# Swap by swap: a minibinder for a GNAT acetyltransferase

The target is a GNAT family N-acetyltransferase from Dietzia cinnamea.

Target sequence: PAGGGVTALPPRGGHVFVAEQDCPYAEIDDVDADPGTTHLLARGSGGELVATLRVFADDAADGLMHVGRVCTAPSWRGRGIAADLIRRALELCGDRPVEIGAQAHLERWYEQFGFVRCGQDYIDGRIPHLPMRRDLLG

Starting binder sequence: NKPFDPQEEFEEIEKWIDMAEKMLAEFPEDPEFKELAKNFINKALNVMGDSAGNPSEEEMKAFMKELEKMLKEVEKLAKKLKQ

Backbone model:
Amino acid sequence: PAGGGVTALPPRGGHVFVAEQDCPYAEIDDVDADPGTTHLLARGSGGELVATLRVFADDAADGLMHVGRVCTAPSWRGRGIAADLIRRALELCGDRPVEIGAQAHLERWYEQFGFVRCGQDYIDGRIPHLPMRRDLLG
Amino acid sequence: NKPFDPQEEFEEIEKWIDMAEKMLAEFPEDPEFKELAKNFINKALNVMGDSAGNPSEEEMKAFMKELEKMLKEVEKLAKKLKQ
């Protein structure tokens, strides 16, 4: 079933990854309320939330996936947890194309996962962003 | 009264990654140097990605100090290899 379940992902980098349809720790907007949105969480050994992101399908473009809201707790930064979480999100997306709205200073960081710029910079919440796309087929 | 803006720090980290990649190109076959340079590059990228929010000035200063220390070790080994 699509809603309400918790799926444990294999551990990576000493962290437990959990996929949830109803993420209790995410800020709520229309995408977060959509039952098709998956929230991916990394937890430390004590169960504390360390990092999160969300994955959802594009409303219009068949097969296109989106990843966003990547966030790492301050005391856990610098360890590569966001990178591990992105890799897990891409595993969930399979070979479907994925788009992100990347903060502009993270372009090089996202390139390591196969994302490339696919449009002009824009402002979102006072922060420069750029659209990036990962497409294994082309 | 101005909020902290880490843009200059992120630009500096990117410059440091470029430097390390250039040094890696100079010594492509030395496995100890390759490991050290790649560890620095990976750590620098991890700091960037994990700091996607708005890091505090104190948090960024600590990261920059750590990265600078690691880069100095890369530079030190590169100097030894030029002998």

All structures and binding effects here are computed, and it would take experiments to confirm them.

## 1. What does I17Y+E59T do?

The binder's Ile17, in helix 1, rests against target Arg108, and its Glu59, in helix 3, forms a salt bridge with target Arg77.

Prediction: The pair is predicted to weaken binding greatly. No reliable bound structure emerges, so crowding by tyrosine and loss of the salt bridge are only possible explanations.

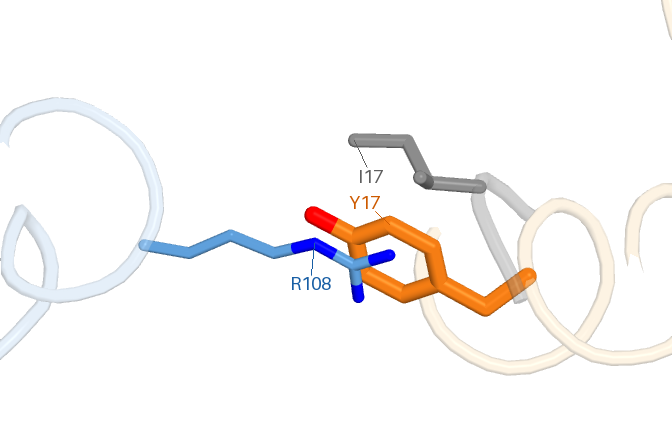
I17Y laid onto the earlier design's pose, with the old side chain in gray, the new one in orange and target Arg108 in blue. These views use one predicted model apiece and draw its polar contacts as dashes; only those that persist from model to model count as bonds in the text.

## 2. How does F10Y+I17V fare?

In binder helix 1, Phe10 touches target His105 and Ile17 touches target Arg108.

Prediction: Binding is predicted to weaken. Both new residues keep those partners, while contacts shift along binder helix 2. These changes do not clearly explain the loss.

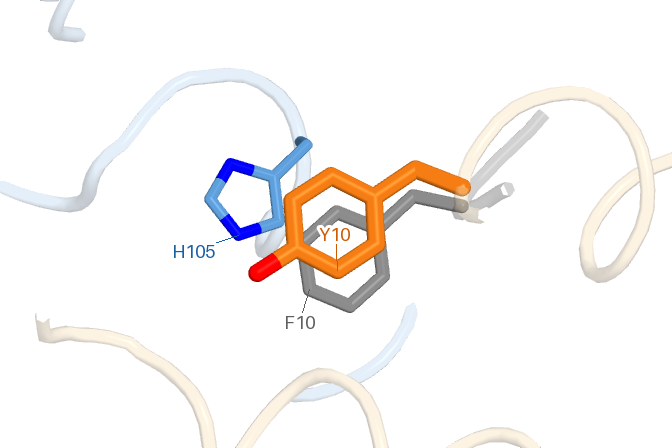
F10Y beside target His105.

## 3. What happens with L45K?

Leu45, in binder helix 2, lies against target Trp109 and hydrogen-bonds to it through the backbone.

Prediction: This swap is predicted to strengthen binding, and it carries forward. Lys45 keeps the hydrogen bond, while binder Met48 takes over the packing against target Trp109. In helix 1, Phe10 gains target Leu106 and Glu14 gains target Arg108, which binder Ile17 and Glu21 release. The benefit may come from this wider resettling.

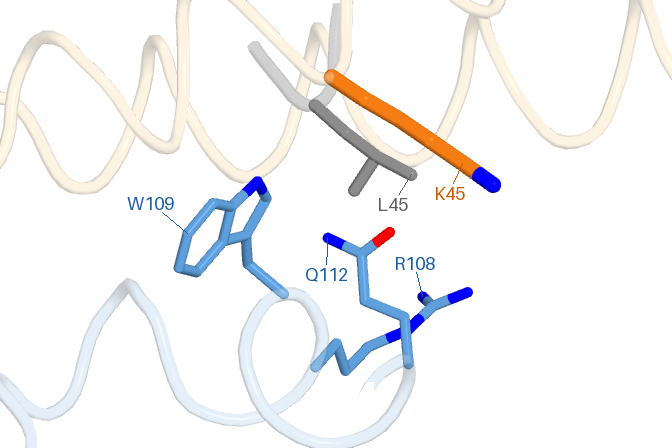
L45K with target Arg108, Trp109 and Gln112.

## 4. What does A52T change?

Ala52 sits in a binder loop, just grazing target Val70, Gln103 and Leu106.

Prediction: Threonine is predicted to weaken binding relative to the best design so far. It does hydrogen-bond to the backbone of target Val70 and contact Leu106, but fitting a branched side chain here may cost more than those contacts return.

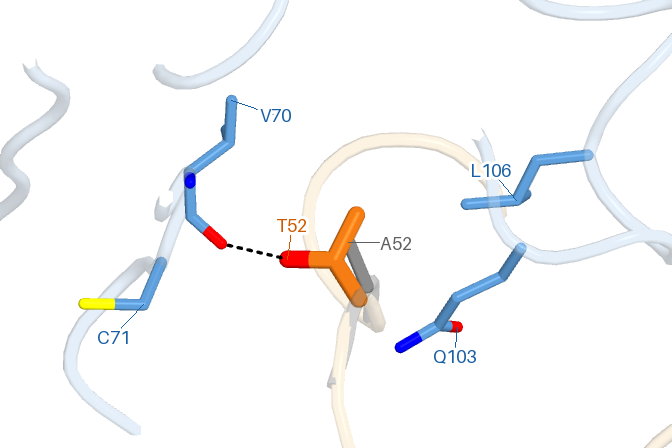
A52T among target Val70, Cys71, Gln103 and Leu106.

## 5. What about M48I+G49L?

In binder helix 2, Met48 leans on target Trp109, and Gly49 lightly brushes target Ala82 and Trp109.

Prediction: Binding is predicted to weaken sharply, and the binder cannot be placed with confidence. Leucine may not fit where glycine did, though replacing the flexible methionine could also matter.

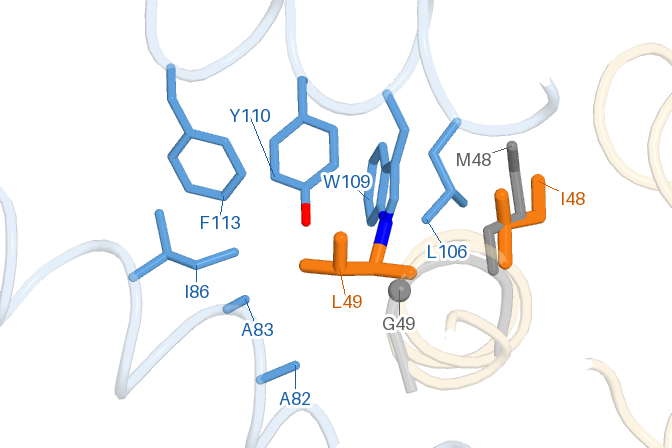
M48I+G49L with nearby target residues, including Ala82, Leu106 and Trp109.

## 6. Where does E14D+D50A lead?

Binder Glu14 contacts target Arg108. Asp50, in binder helix 2, nestles against target Thr72 and Arg77 and hydrogen-bonds to the target backbone from Gly78 through Ala82.

Prediction: These swaps are predicted to weaken binding greatly, leaving no dependable bound model. That target stretch runs from a loop into the start of a helix, where backbone NH groups typically welcome a negative charge. Alanine's side chain cannot accept their hydrogen bonds, a likely cause, although E14D may contribute.

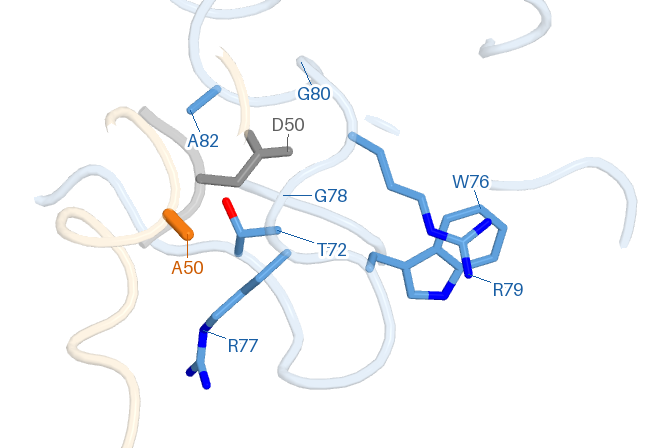
D50A with target Thr72, Trp76 through Gly80, and Ala82.

## 7. What is the effect of F63L?

Phe63, in binder helix 3, covers target Arg77 and Gly78.

Prediction: Leucine is predicted to weaken binding. It reaches only Arg77, and binder Met48 loses target Trp109. New packing by binder Lys43 and Glu59 apparently cannot replace what the broad ring provided.

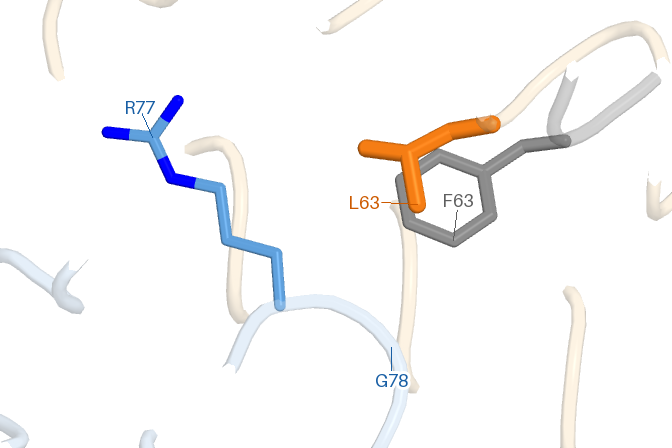
F63L next to target Arg77 and Gly78.

## 8. How does D18E compare?

Asp18, in binder helix 1, makes a salt bridge with target Arg108.

Prediction: Binding is predicted to stay about the same, and the swap is not kept. Glutamate forms the same bridge, suggesting that the flexible arginine accommodates either length of acid.

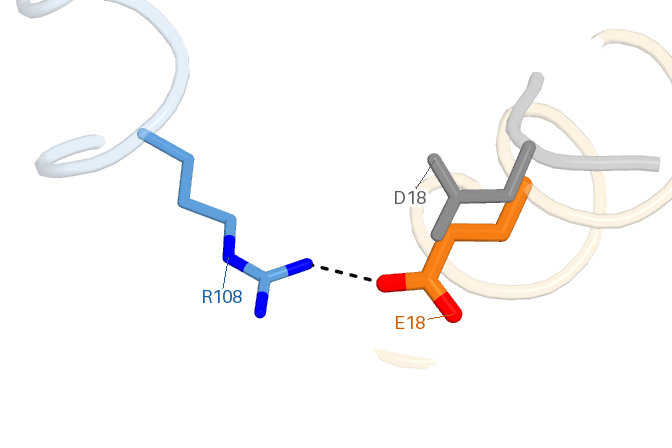
D18E beside target Arg108.

## 9. What comes of F10T+D50E?

Binder Phe10 lies against target His105 and Leu106, while binder Asp50 holds the target backbone from Gly78 through Ala82.

Prediction: Together they are predicted to weaken binding severely, with no trustworthy bound arrangement. Glutamate keeps the charge but may be too long for the site, and threonine offers much less surface than phenylalanine. Either could be responsible.

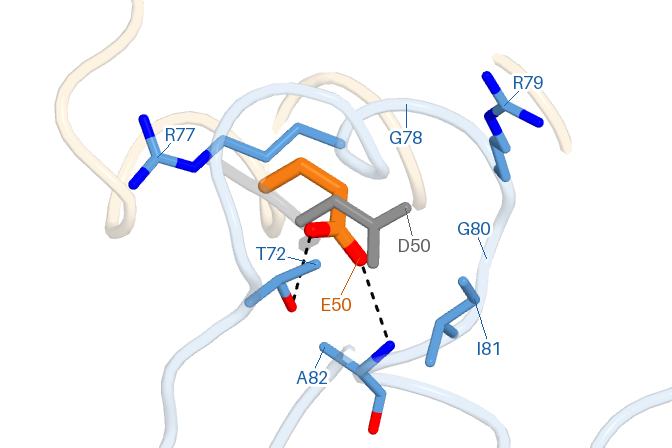
D50E with target Thr72 and Arg77 through Ala82.

## 10. What does V47T+D50R do?

In binder helix 2, Val47 skims target Gly78, part of the loop that cradles binder Asp50.

Prediction: Much weaker binding is predicted, again without a convincing complex. Arginine is long and positive, probably a poor match for backbone NH groups, but its effect cannot be separated from that of V47T.

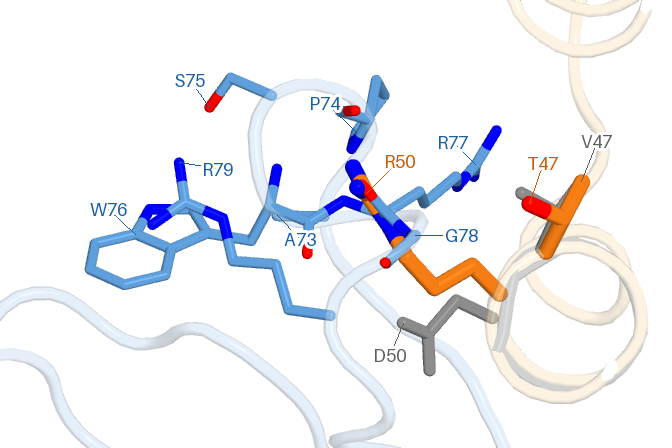
V47T+D50R laid onto the earlier design's pose, with target Ala73 through Arg79.

## 11. How does E14S+A52V turn out?

Binder Glu14 rests on target Arg108, and binder Ala52 has only glancing contact with target Val70, Gln103 and Leu106.

Prediction: The combination is predicted to weaken binding greatly. Ser14 hardly reaches target Arg108. Val52 meets target Leu106, but binder Gly53 loses its backbone hydrogen bond to target Gln103. As with threonine, branching at position 52 may strain the loop, though serine could share the blame.

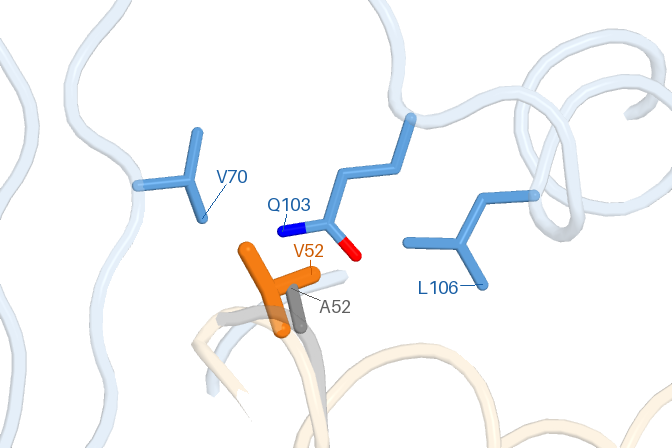
A52V with target Val70, Gln103 and Leu106.

## 12. What happens with E14N+S51M?

Binder Glu14 sits against target Arg108, while Ser51, in binder helix 2, only brushes target Arg77.

Prediction: Binding is predicted to strengthen, so both swaps join L45K in the best design so far. Asn14 still contacts target Arg108 and Met51 settles against target Arg77, although binder Asn46 loses target Gly78. Methionine may help by covering the arginine's hydrocarbon stem, but neither swap is tested alone.

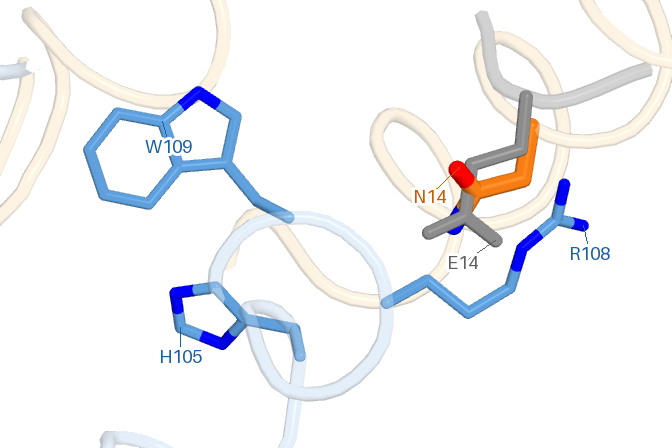
E14N near target His105, Arg108 and Trp109.

## 13. What does V47N change?

Binder Val47, in helix 2, makes only faint contact with target Gly78.

Prediction: This single swap is predicted to weaken binding sharply. Asn47 presses on target Gly78, but binder Lys43 loses its hydrogen bond there, and binder Phe63 loses both target Arg77 and Gly78. The nonpolar valine probably helps hold those neighbors in position.

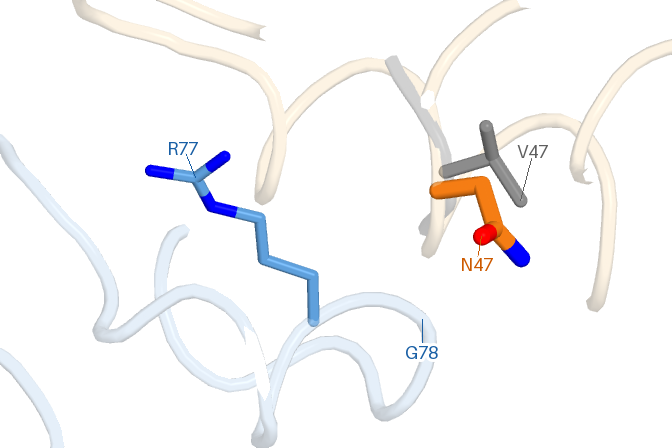
V47N beside target Arg77 and Gly78.

## 14. What about P3Y+N14F?

Pro3, in the binder's opening loop, has no consistent target contact. Binder Asn14 touches target Arg108.

Prediction: The pair is predicted to strengthen binding, and both swaps are kept. Tyr3 reaches target Ile127, and Phe14 spans target Arg108 and Trp109. Binder Gln7 and Ala52 gain packing, while binder Met51 and Asp50 lose theirs on target Arg77 and Gly78, respectively. The rings plausibly bury more surface, though their separate shares are unknown.

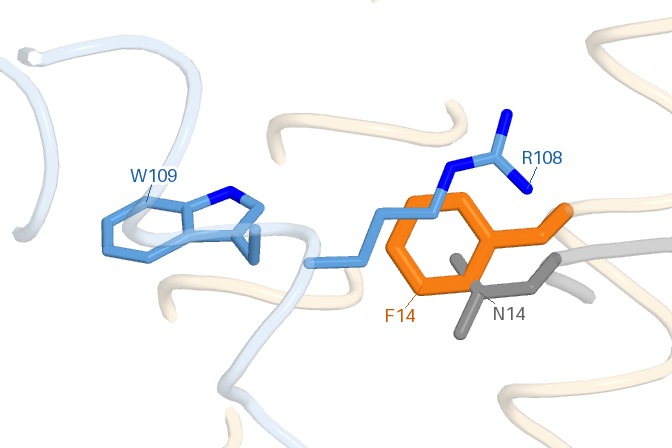
N14F with target Arg108 and Trp109.

## 15. Where does D5W+Q7K lead?

Asp5, in the binder's opening loop, grazes target His105, while Gln7, in binder helix 1, sits against it.

Prediction: Predicted binding is essentially unchanged, and neither swap carries forward. Trp5 hydrogen-bonds to target His105 and lies against it, Ile127 and Pro128, and binder Met51 regains target Arg77. Lys7 nearly loses touch with target His105, so gains and losses may cancel.

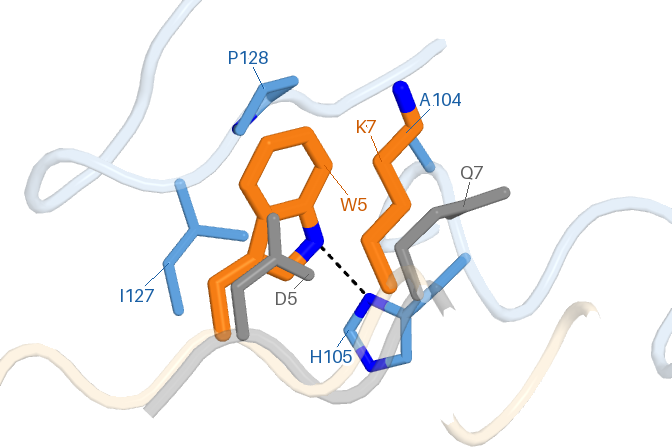
D5W+Q7K with target Ala104, His105, Ile127 and Pro128.

## 16. How does F14Q+F63R fare?

Binder Phe14 contacts target Arg108 and Trp109, and binder Phe63 contacts target Arg77 and Gly78.

Prediction: Removing both rings is predicted to weaken binding greatly. Gln14 keeps only target Arg108, and Arg63 trades packing for a hydrogen bond to the backbone of target Arg77. Some contacts appear elsewhere, but others with target His105 and Trp109 vanish. Lost aromatic packing is a likely cause.

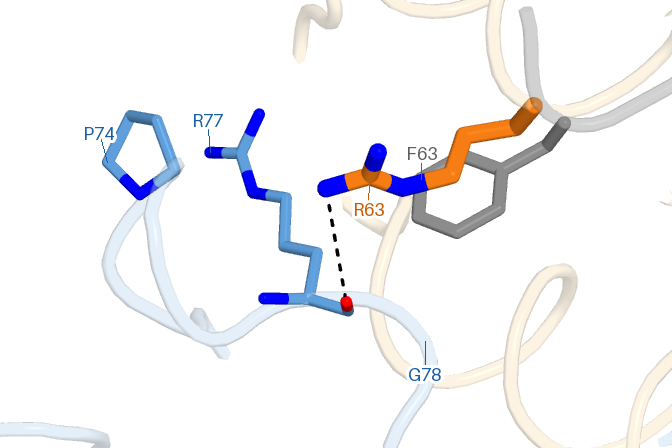
F63R near target Pro74, Arg77 and Gly78.

## What this target wants from a binder

The best overall is design 14, which carries P3Y+E14F+L45K+S51M relative to the start. It is predicted to bind far more strongly than the starting binder, with a confidently modelled interface.

Final binder sequence: NKYFDPQEEFEEIFKWIDMAEKMLAEFPEDPEFKELAKNFINKAKNVMGDMAGNPSEEEMKAFMKELEKMLKEVEKLAKKLKQ

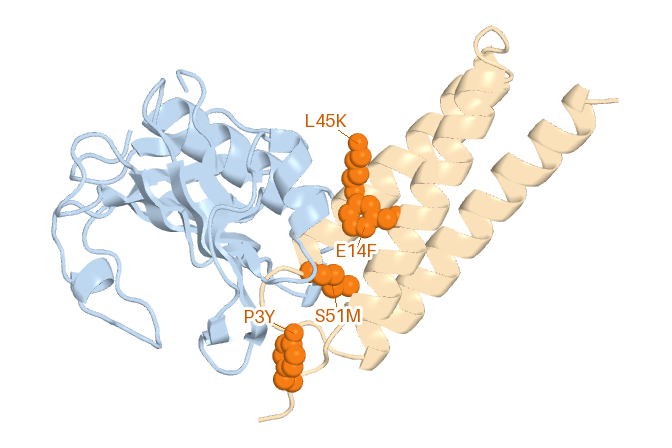
The whole final complex, with the target in pale blue, the binder in pale orange and side chains that differ from the start as orange spheres.

The predictions favor a binder that holds two patches. At target Arg77 through Ala82, they favor a short acid, binder Asp50, to accept backbone hydrogen bonds. Every design replacing it fares far worse, though each includes a second swap. Around it, the binder's aromatic Phe63 covers the loop, Glu59 pairs with target Arg77, and Lys43 bonds to target Gly78, apparently supported by nonpolar Val47.

At target His105, Leu106, Arg108 and Trp109, the predictions favor broad nonpolar contact from binder Phe10, Phe14 and Met48, plus an acid of either length at position 18. Lysine is preferred over leucine at binder position 45, and Tyr3 extends the interface to target Ile127.

They argue against branching at binder position 52, asparagine at 47, losing the ring at 63 and, less certainly, bulk at 49. An added contact does not guarantee stronger predicted binding, and a residue that scarcely meets the target can still matter a great deal.